Researcher: The target is a polymerase beta nucleotidyltransferase domain-containing protein from Gammaproteobacteria. Its site mixes aromatic and aliphatic side chains with charged ones, so a small helical binder must cover greasy surface without stranding polar groups.

The target sequence is MNQKHTLNALKKLAESDASIEVVWLYGSRAKGTADADSDFDLAIAFQSLPENRASYFTEDLAFQWMEQVNVKISIVDINQIPIPLAYNIIEEGEIIMSANPLRIHSEQSRVWSLWEEYRYEYLKNRA

The starting minibinder is SEPAEVAAFQRQGQEVMDLLRAHENAEGFAKLMRLEQIADESPNPGLAQAFDELMLDVMDWLEQ

Co-folded model of the target and the binder:
Amino acid sequence: MNQKHTLNALKKLAESDASIEVVWLYGSRAKGTADADSDFDLAIAFQSLPENRASYFTEDLAFQWMEQVNVKISIVDINQIPIPLAYNIIEEGEIIMSANPLRIHSEQSRVWSLWEEYRYEYLKNRA
Amino acid sequence: SEPAEVAAFQRQGQEVMDLLRAHENAEGFAKLMRLEQIADESPNPGLAQAFDELMLDVMDWLEQ
Repeated sequence: MNQKHTLNALKKLAESDASIEVVWLYGSRAKGTADADSDFDLAIAFQSLPENRASYFTEDLAFQWMEQVNVKISIVDINQIPIPLAYNIIEEGEIIMSANPLRIHSEQSRVWSLWEEYRYEYLKNRA
Repeated sequence: SEPAEVAAFQRQGQEVMDLLRAHENAEGFAKLMRLEQIADESPNPGLAQAFDELMLDVMDWLEQ
């Protein structure tokens, strides 16, 4: 299955899951430097869920999708990753699905603010 | 020795930059966070200095 067909399948899987509002593709697949064995690295903005969600929820979701598309999938929650990675995804990732376009803008604003604070705190603490 | 420890840490930092430049972003940022923890927990002040230099390289890369 080529990358275009895989992305269309992933988009449909995301659309069928009401808990998913936005999916970004990032990493080598988004940058066009991937080889055939490269993972599809996905970041997801989930609709608000209970705070006690199982810690391996995204691994389970990735496994379920991998069974259907037969490629390596990794999934992260955009709200539960290091700030530098979140910034990289917002700036360079490709949106492959959006059920709530307003969420794209709110995540961009949130991550940009966190990145500016991260930079400030890092630089302020340097001798 | 402390200088040998710093040199080994710097090699690990180069691996982070190699991963980021290859767009292996998840692995690269995970390694960056592990190196931050190592530097924070070490009594060797050279590790904190080496990590600061690595983070500057990462920030430059992110903002290109």

Modeller: All structures and outcomes here come from a predictive model and are untested by experiment.

Researcher: What does the binder mutation A26R, in helix 2, do?

Modeller: It is predicted to strengthen binding, and this mutant becomes the incumbent, the design to beat. Alanine meets only target Y26. Arginine keeps that contact, forms salt bridges with target D39 and D41, and hydrogen-bonds to S74. Its reach and positive charge probably suit this acidic patch.

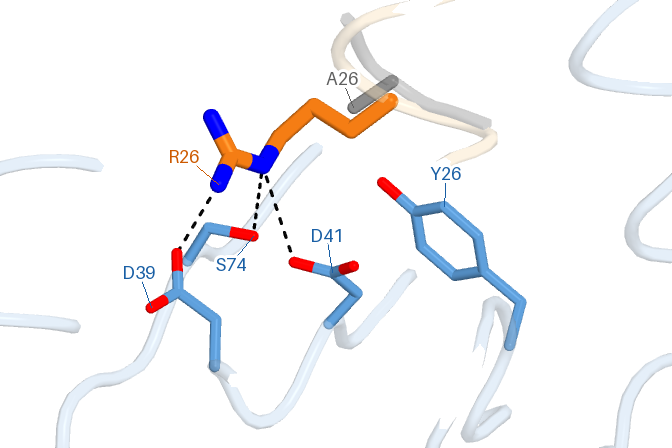
A26R beside target Y26, D39, D41 and S74, with the old side chain gray, the new one orange and target residues blue. Each close-up shows one of several predicted models, with close polar atoms joined by dashes; the description keeps to bonds found in a majority of the models.

Researcher: And L62F, in helix 3?

Modeller: That mutant is far less likely to bind, by the model. Leucine nestles among target P84, Y87, N88 and W115, while phenylalanine retains only N88, and binder E63 loses its hydrogen bond to W115. The ring seems a poor fit.

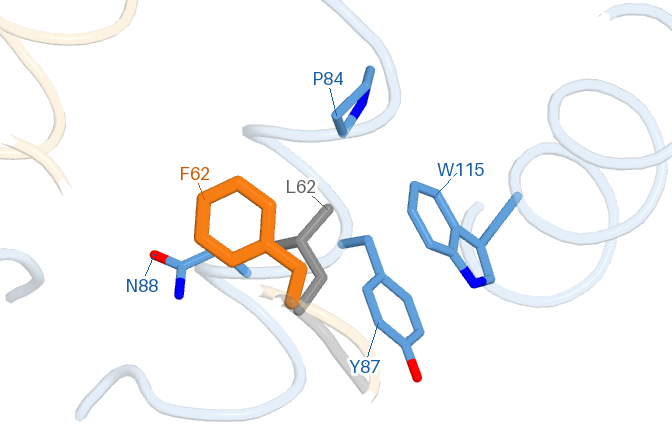
L62F among target P84, Y87, N88 and W115.

Researcher: What about H23K/F29W, in the loop and helix 2?

Modeller: Predicted binding weakens sharply. In the incumbent, H23 lies against target S28, K31 and T33, and F29 against target P84, L85 and N88. The mutant cannot be placed reliably, so contacts cannot explain the loss or assign blame.

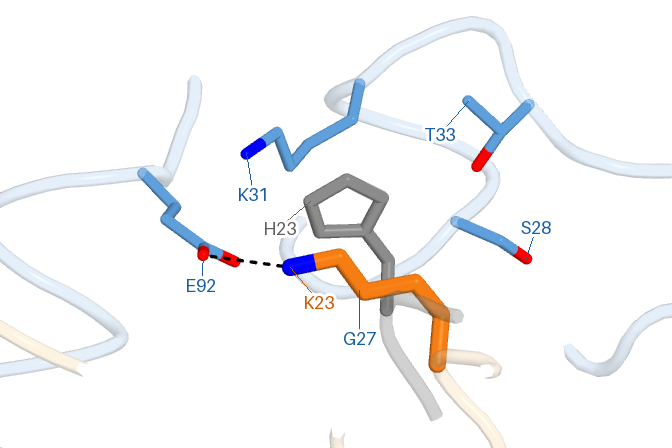
H23K with target G27, S28, K31, T33 and E92.

Researcher: How does M59I fare in helix 3?

Modeller: By the model it is more likely to bind, and it joins the incumbent. Isoleucine keeps methionine's contacts with target W115, R119 and Y122 but drops L123. The contacts do not explain the gain, though a stiffer, branched side chain may cost less to hold in place.

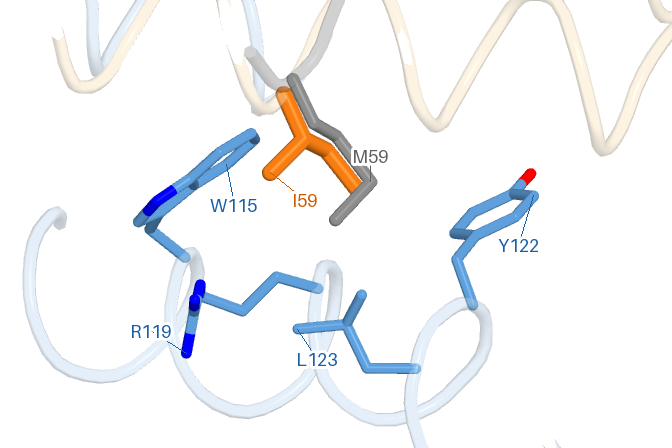
M59I against target W115, R119, Y122 and L123.

Researcher: And A22E, in helix 1?

Modeller: Predicted binding is about the same, so alanine stays. It only grazes target S28 and T33, and the backbone hydrogen bond that glutamate makes to T33 apparently adds little.

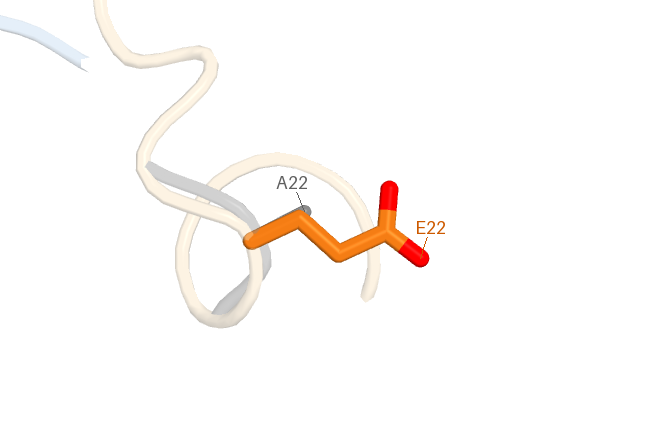
A22E, with no target residue near enough to draw.

Researcher: What happens with H23L in the loop?

Modeller: It is predicted to weaken binding. Leucine still rests on target S28 and K31, but loses T33 and the hydrogen bond between the binder's backbone and that of S28. Histidine may seat the loop better on this polar stretch.

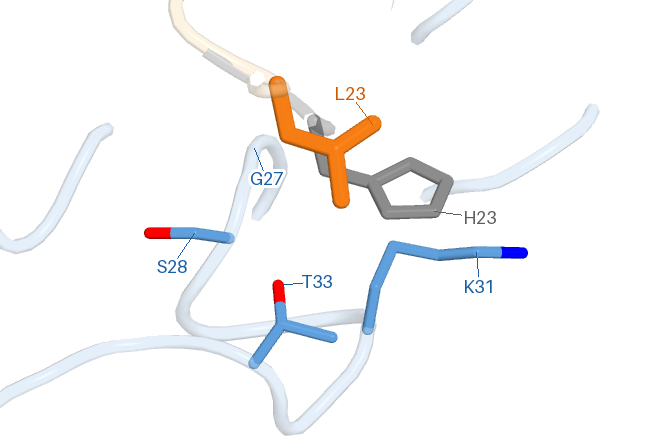
H23L beside target G27, S28, K31 and T33.

Researcher: What of F51Y, in helix 3?

Modeller: Modelled binding hardly changes, and the incumbent stands. Phenylalanine leans on target Y122, whereas tyrosine only brushes Y118 and Y122, suggesting that this contact contributes little.

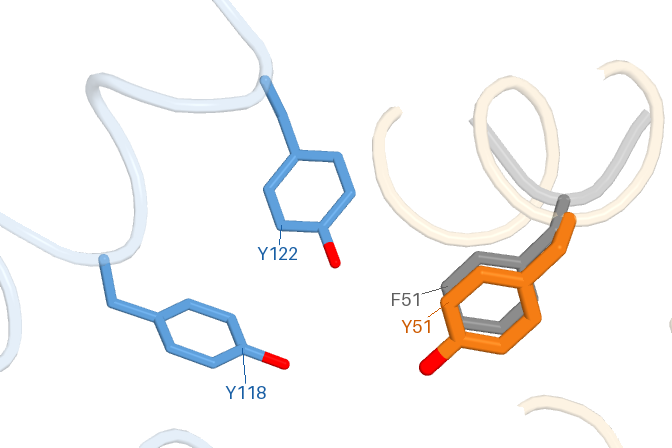
F51Y near target Y118 and Y122.

Researcher: And I59F?

Modeller: The model makes binding much less likely. Phenylalanine keeps target W115, R119 and Y122 and adds Y118. Binder D52 also gains a salt bridge to target R126, while binder L56 loses target Y122. The added contacts do not account for the result, but the bulky ring may disturb how the helices meet.

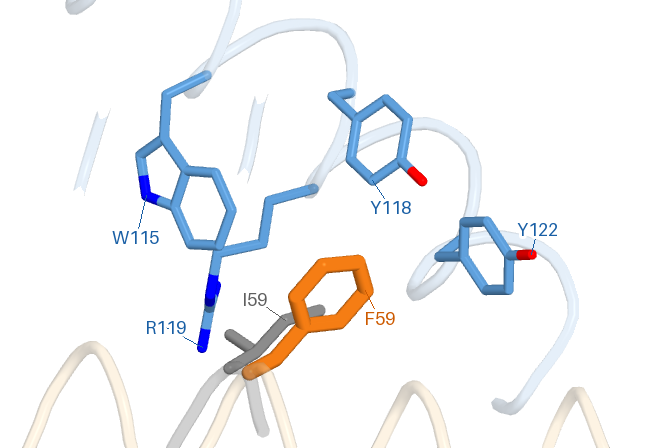
I59F against target W115, Y118, R119 and Y122.

Researcher: How about M33L/L56M, in helices 2 and 3?

Modeller: Together they are predicted to weaken binding. Binder residue 33 nearly loses target P82, while residue 56 adds target L123 to Y122 and R126. Looser cover of the proline could be the cost, but neither mutation appears alone.

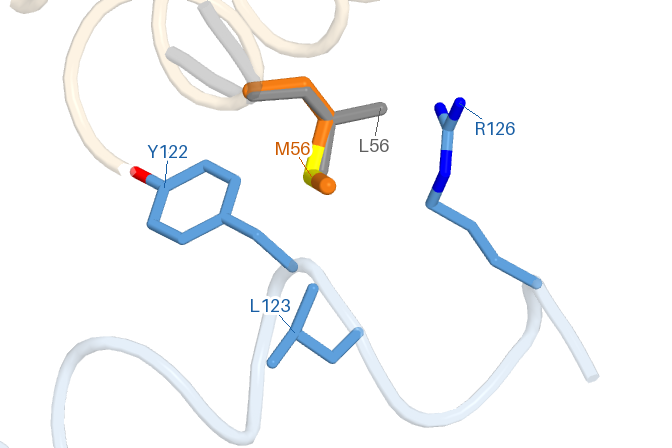
L56M with target Y122, L123 and R126.

Researcher: What does H23G do?

Modeller: This mutant is less likely to bind, by the model. Glycine preserves the backbone hydrogen bond to target S28 but gives up the packing against S28, K31 and T33. Taken with leucine, it suggests that histidine's side chain matters in its own right.

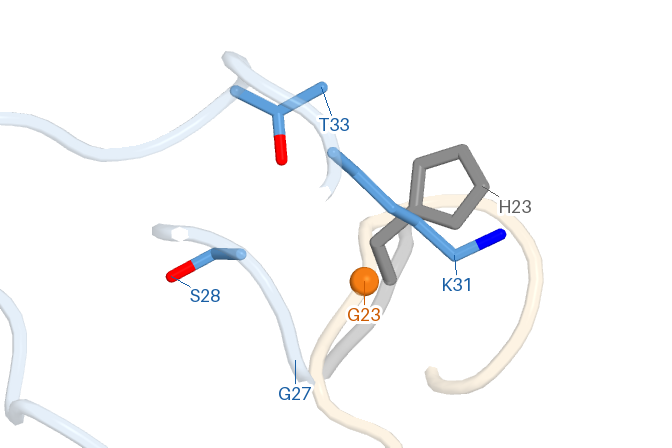
H23G beside target G27, S28, K31 and T33.

Researcher: And N25T/E36R, both in helix 2?

Modeller: The pair is predicted to strengthen binding, and both enter the incumbent. Threonine gives up asparagine's hydrogen bond to target N88 and most of its contact with Y26 and G27. At binder position 36, glutamate scarcely reaches target Y118 and Y122, whereas arginine hydrogen-bonds to Y118. That bond may help, but the credit cannot be divided.

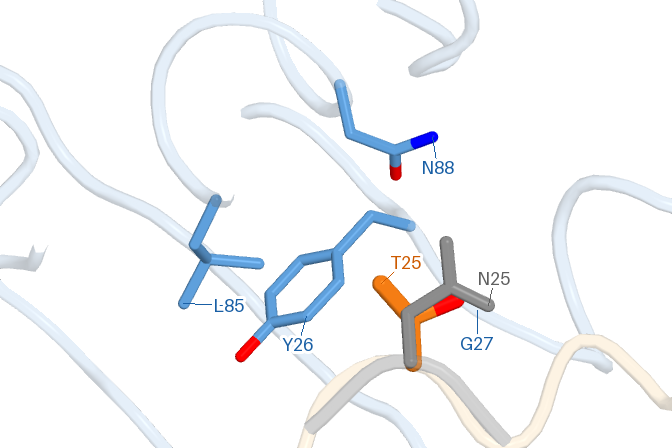
N25T near target Y26, G27, L85 and N88.

Researcher: What follows from T25I?

Modeller: Computed binding stays level, so threonine remains. Isoleucine sits more closely on target Y26, G27 and N88, but binder F29 loses its contact with N88, perhaps an even trade.

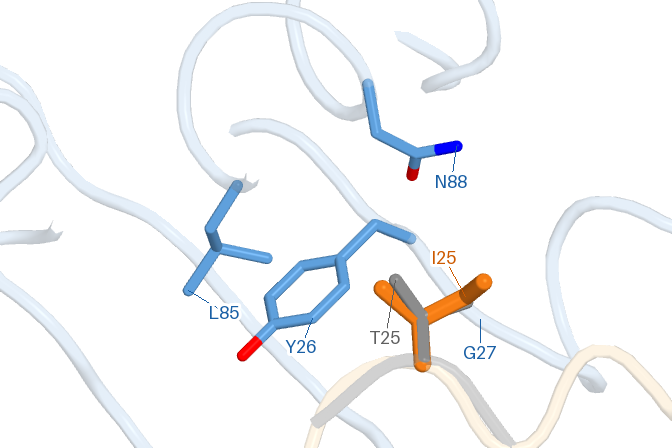
T25I near target Y26, G27, L85 and N88.

Researcher: And R26K/W61K, in helices 2 and 3?

Modeller: It is about as likely to bind, by the model, and is not adopted. Binder K26 keeps the salt bridges to target D39 and D41 while losing target Y26 and the hydrogen bond to S74, which suggests that charge matters most here. Binder residue 61 only skims the target, at N88 before and E92 after.

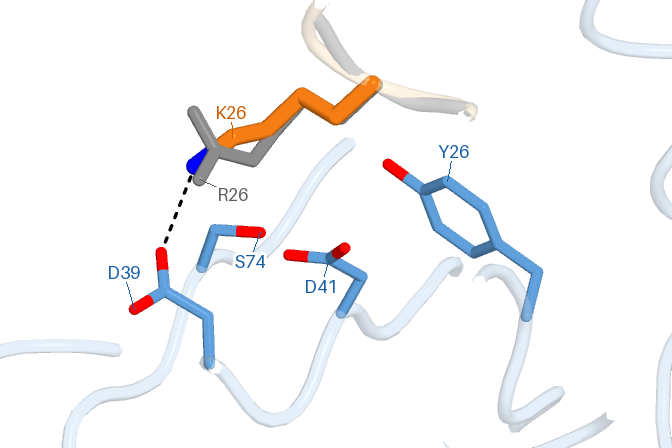
R26K beside target Y26, D39, D41 and S74.

Researcher: How does F29V/E63I compare?

Modeller: It is predicted to weaken binding greatly. The mutations remove the ring that covers target P84, L85 and N88, and the helix 3 carboxylate that bonds to target W115 and R119. Either loss could matter, and no dependable bound arrangement emerges to tell them apart.

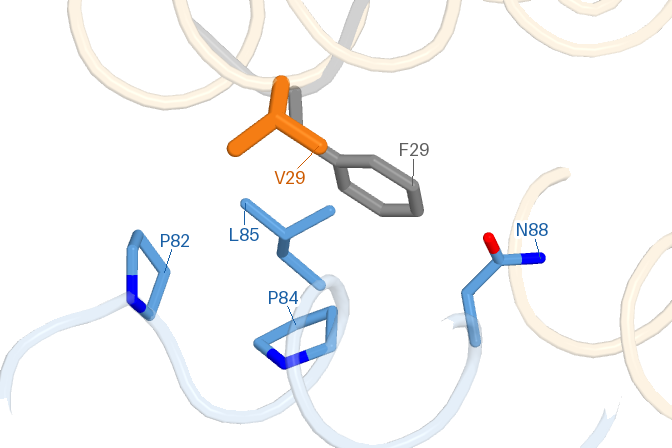
F29V laid onto the earlier design's pose, with target P82, P84, L85 and N88.

Researcher: What about L62H/E63P?

Modeller: Binding becomes less likely in the model. Histidine keeps leucine's neighbours and adds a hydrogen bond to the backbone of target P84. Proline meets target Y87 and E92, but forfeits glutamate's hydrogen bond to W115 and salt bridge to R119. That loss, burial of a polar ring or a strained helix end could each contribute.

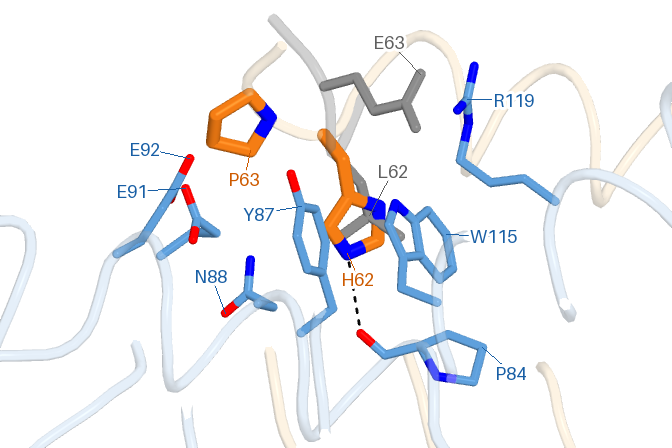
L62H/E63P with target P84, Y87, N88, E92, W115 and R119.

Researcher: And F51E/L62S?

Modeller: These are predicted to weaken binding by a wide margin. Glutamate loses target Y122 and finds no lasting partner, while serine retains only W115 of leucine's target neighbours. Other contacts shift too, with binder R26 leaving target Y26. Lost hydrophobic packing is a plausible cause at either position.

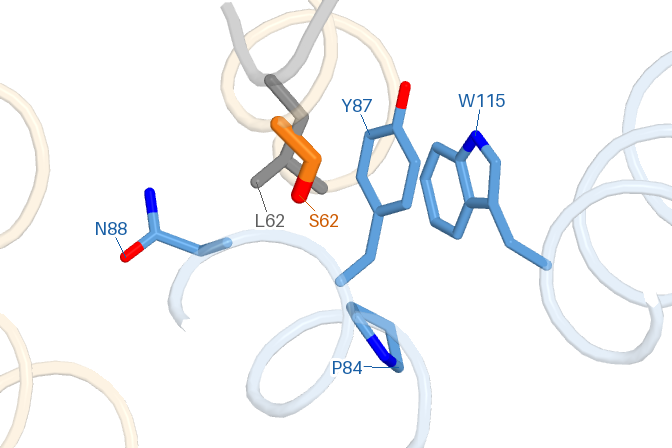
L62S among target P84, Y87, N88 and W115.

Researcher: What does I59V do?

Modeller: Predicted binding is essentially unchanged, and isoleucine stays. Valine holds target W115 but no longer reaches R119 or Y122. Since methionine and phenylalanine touch more yet trail isoleucine, a compact, beta-branched shape seems more important than reach.

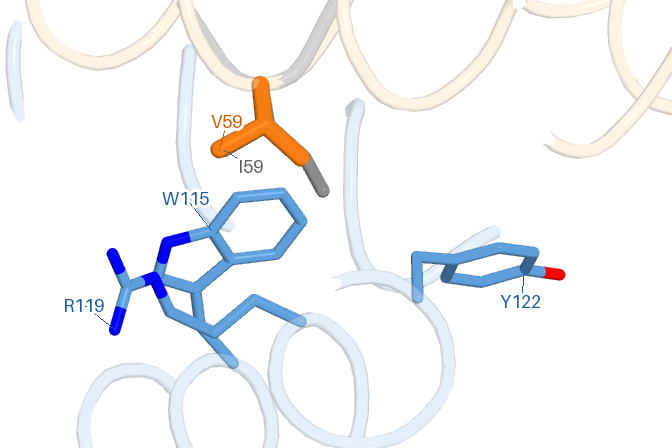
I59V with target W115, R119 and Y122.

Researcher: How about F29I/R36Y?

Modeller: The model finds binding about equally likely, so the incumbent holds. Isoleucine keeps target P84 and L85 and swaps N88 for P82. Tyrosine loses arginine's hydrogen bond to target Y118 and only grazes Y122. Binder T25 moves onto target L85 and N88, which may compensate.

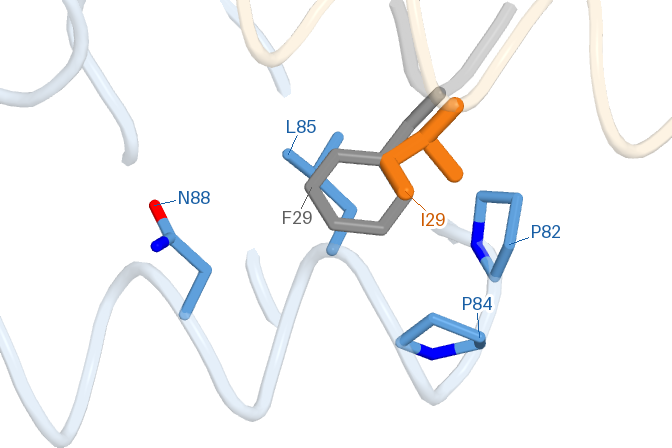
F29I with target P82, P84, L85 and N88.

Researcher: And D60N, in helix 3?

Modeller: It leaves predicted binding much as it is and is not kept. Aspartate hardly reaches target R126, and asparagine has no consistent partner, so this charge appears dispensable.

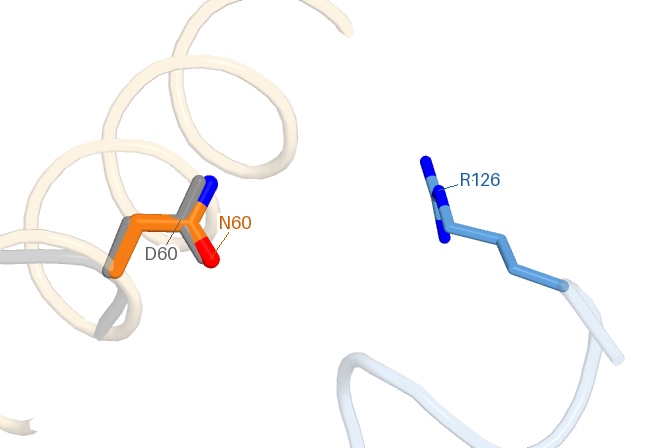
D60N near target R126.

Researcher: Which design is best overall?

Modeller: The incumbent carrying N25T/A26R/E36R/M59I, which by the model is far more likely to bind than the start and has a confidently predicted interface.

Its sequence is SEPAEVAAFQRQGQEVMDLLRAHETREGFAKLMRLRQIADESPNPGLAQAFDELMLDVIDWLEQ

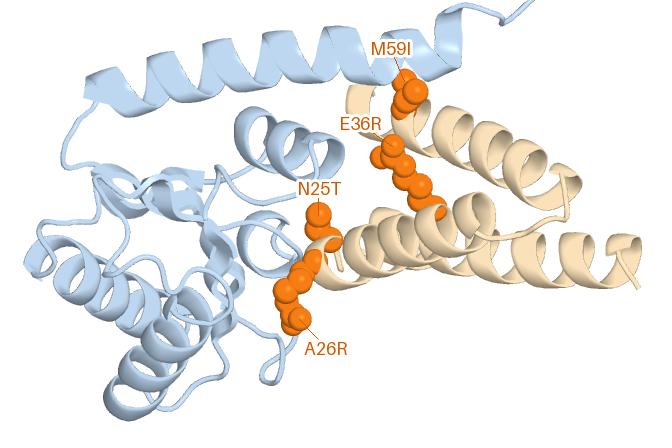
The whole final complex, with the target pale blue, the binder pale orange and side chains that differ from the start as orange spheres.

Researcher: What does this target want from a binder?

Modeller: The predictions favor closely fitted hydrophobic side chains flanked by polar partners. On helix 3, that means leucine at binder position 62, among target P84, Y87, N88 and W115, and isoleucine or valine at binder position 59, against target W115. On helix 2, binder F29 covers target P84 and L85, with isoleucine tolerated alongside R36Y.

They also favor a long, positive side chain at binder position 26, facing target D39 and D41, and histidine at binder position 23, on target S28, K31 and T33. Binder T25, M33, R36 and E63 are reasonable to keep, though their support comes from paired mutations.

By the model, the things to avoid are phenylalanine at binder positions 59 or 62, leucine or glycine at 23 and, less certainly, polar side chains at 62. Extra contacts alone are a poor guide, since shape and charge seem to count for more.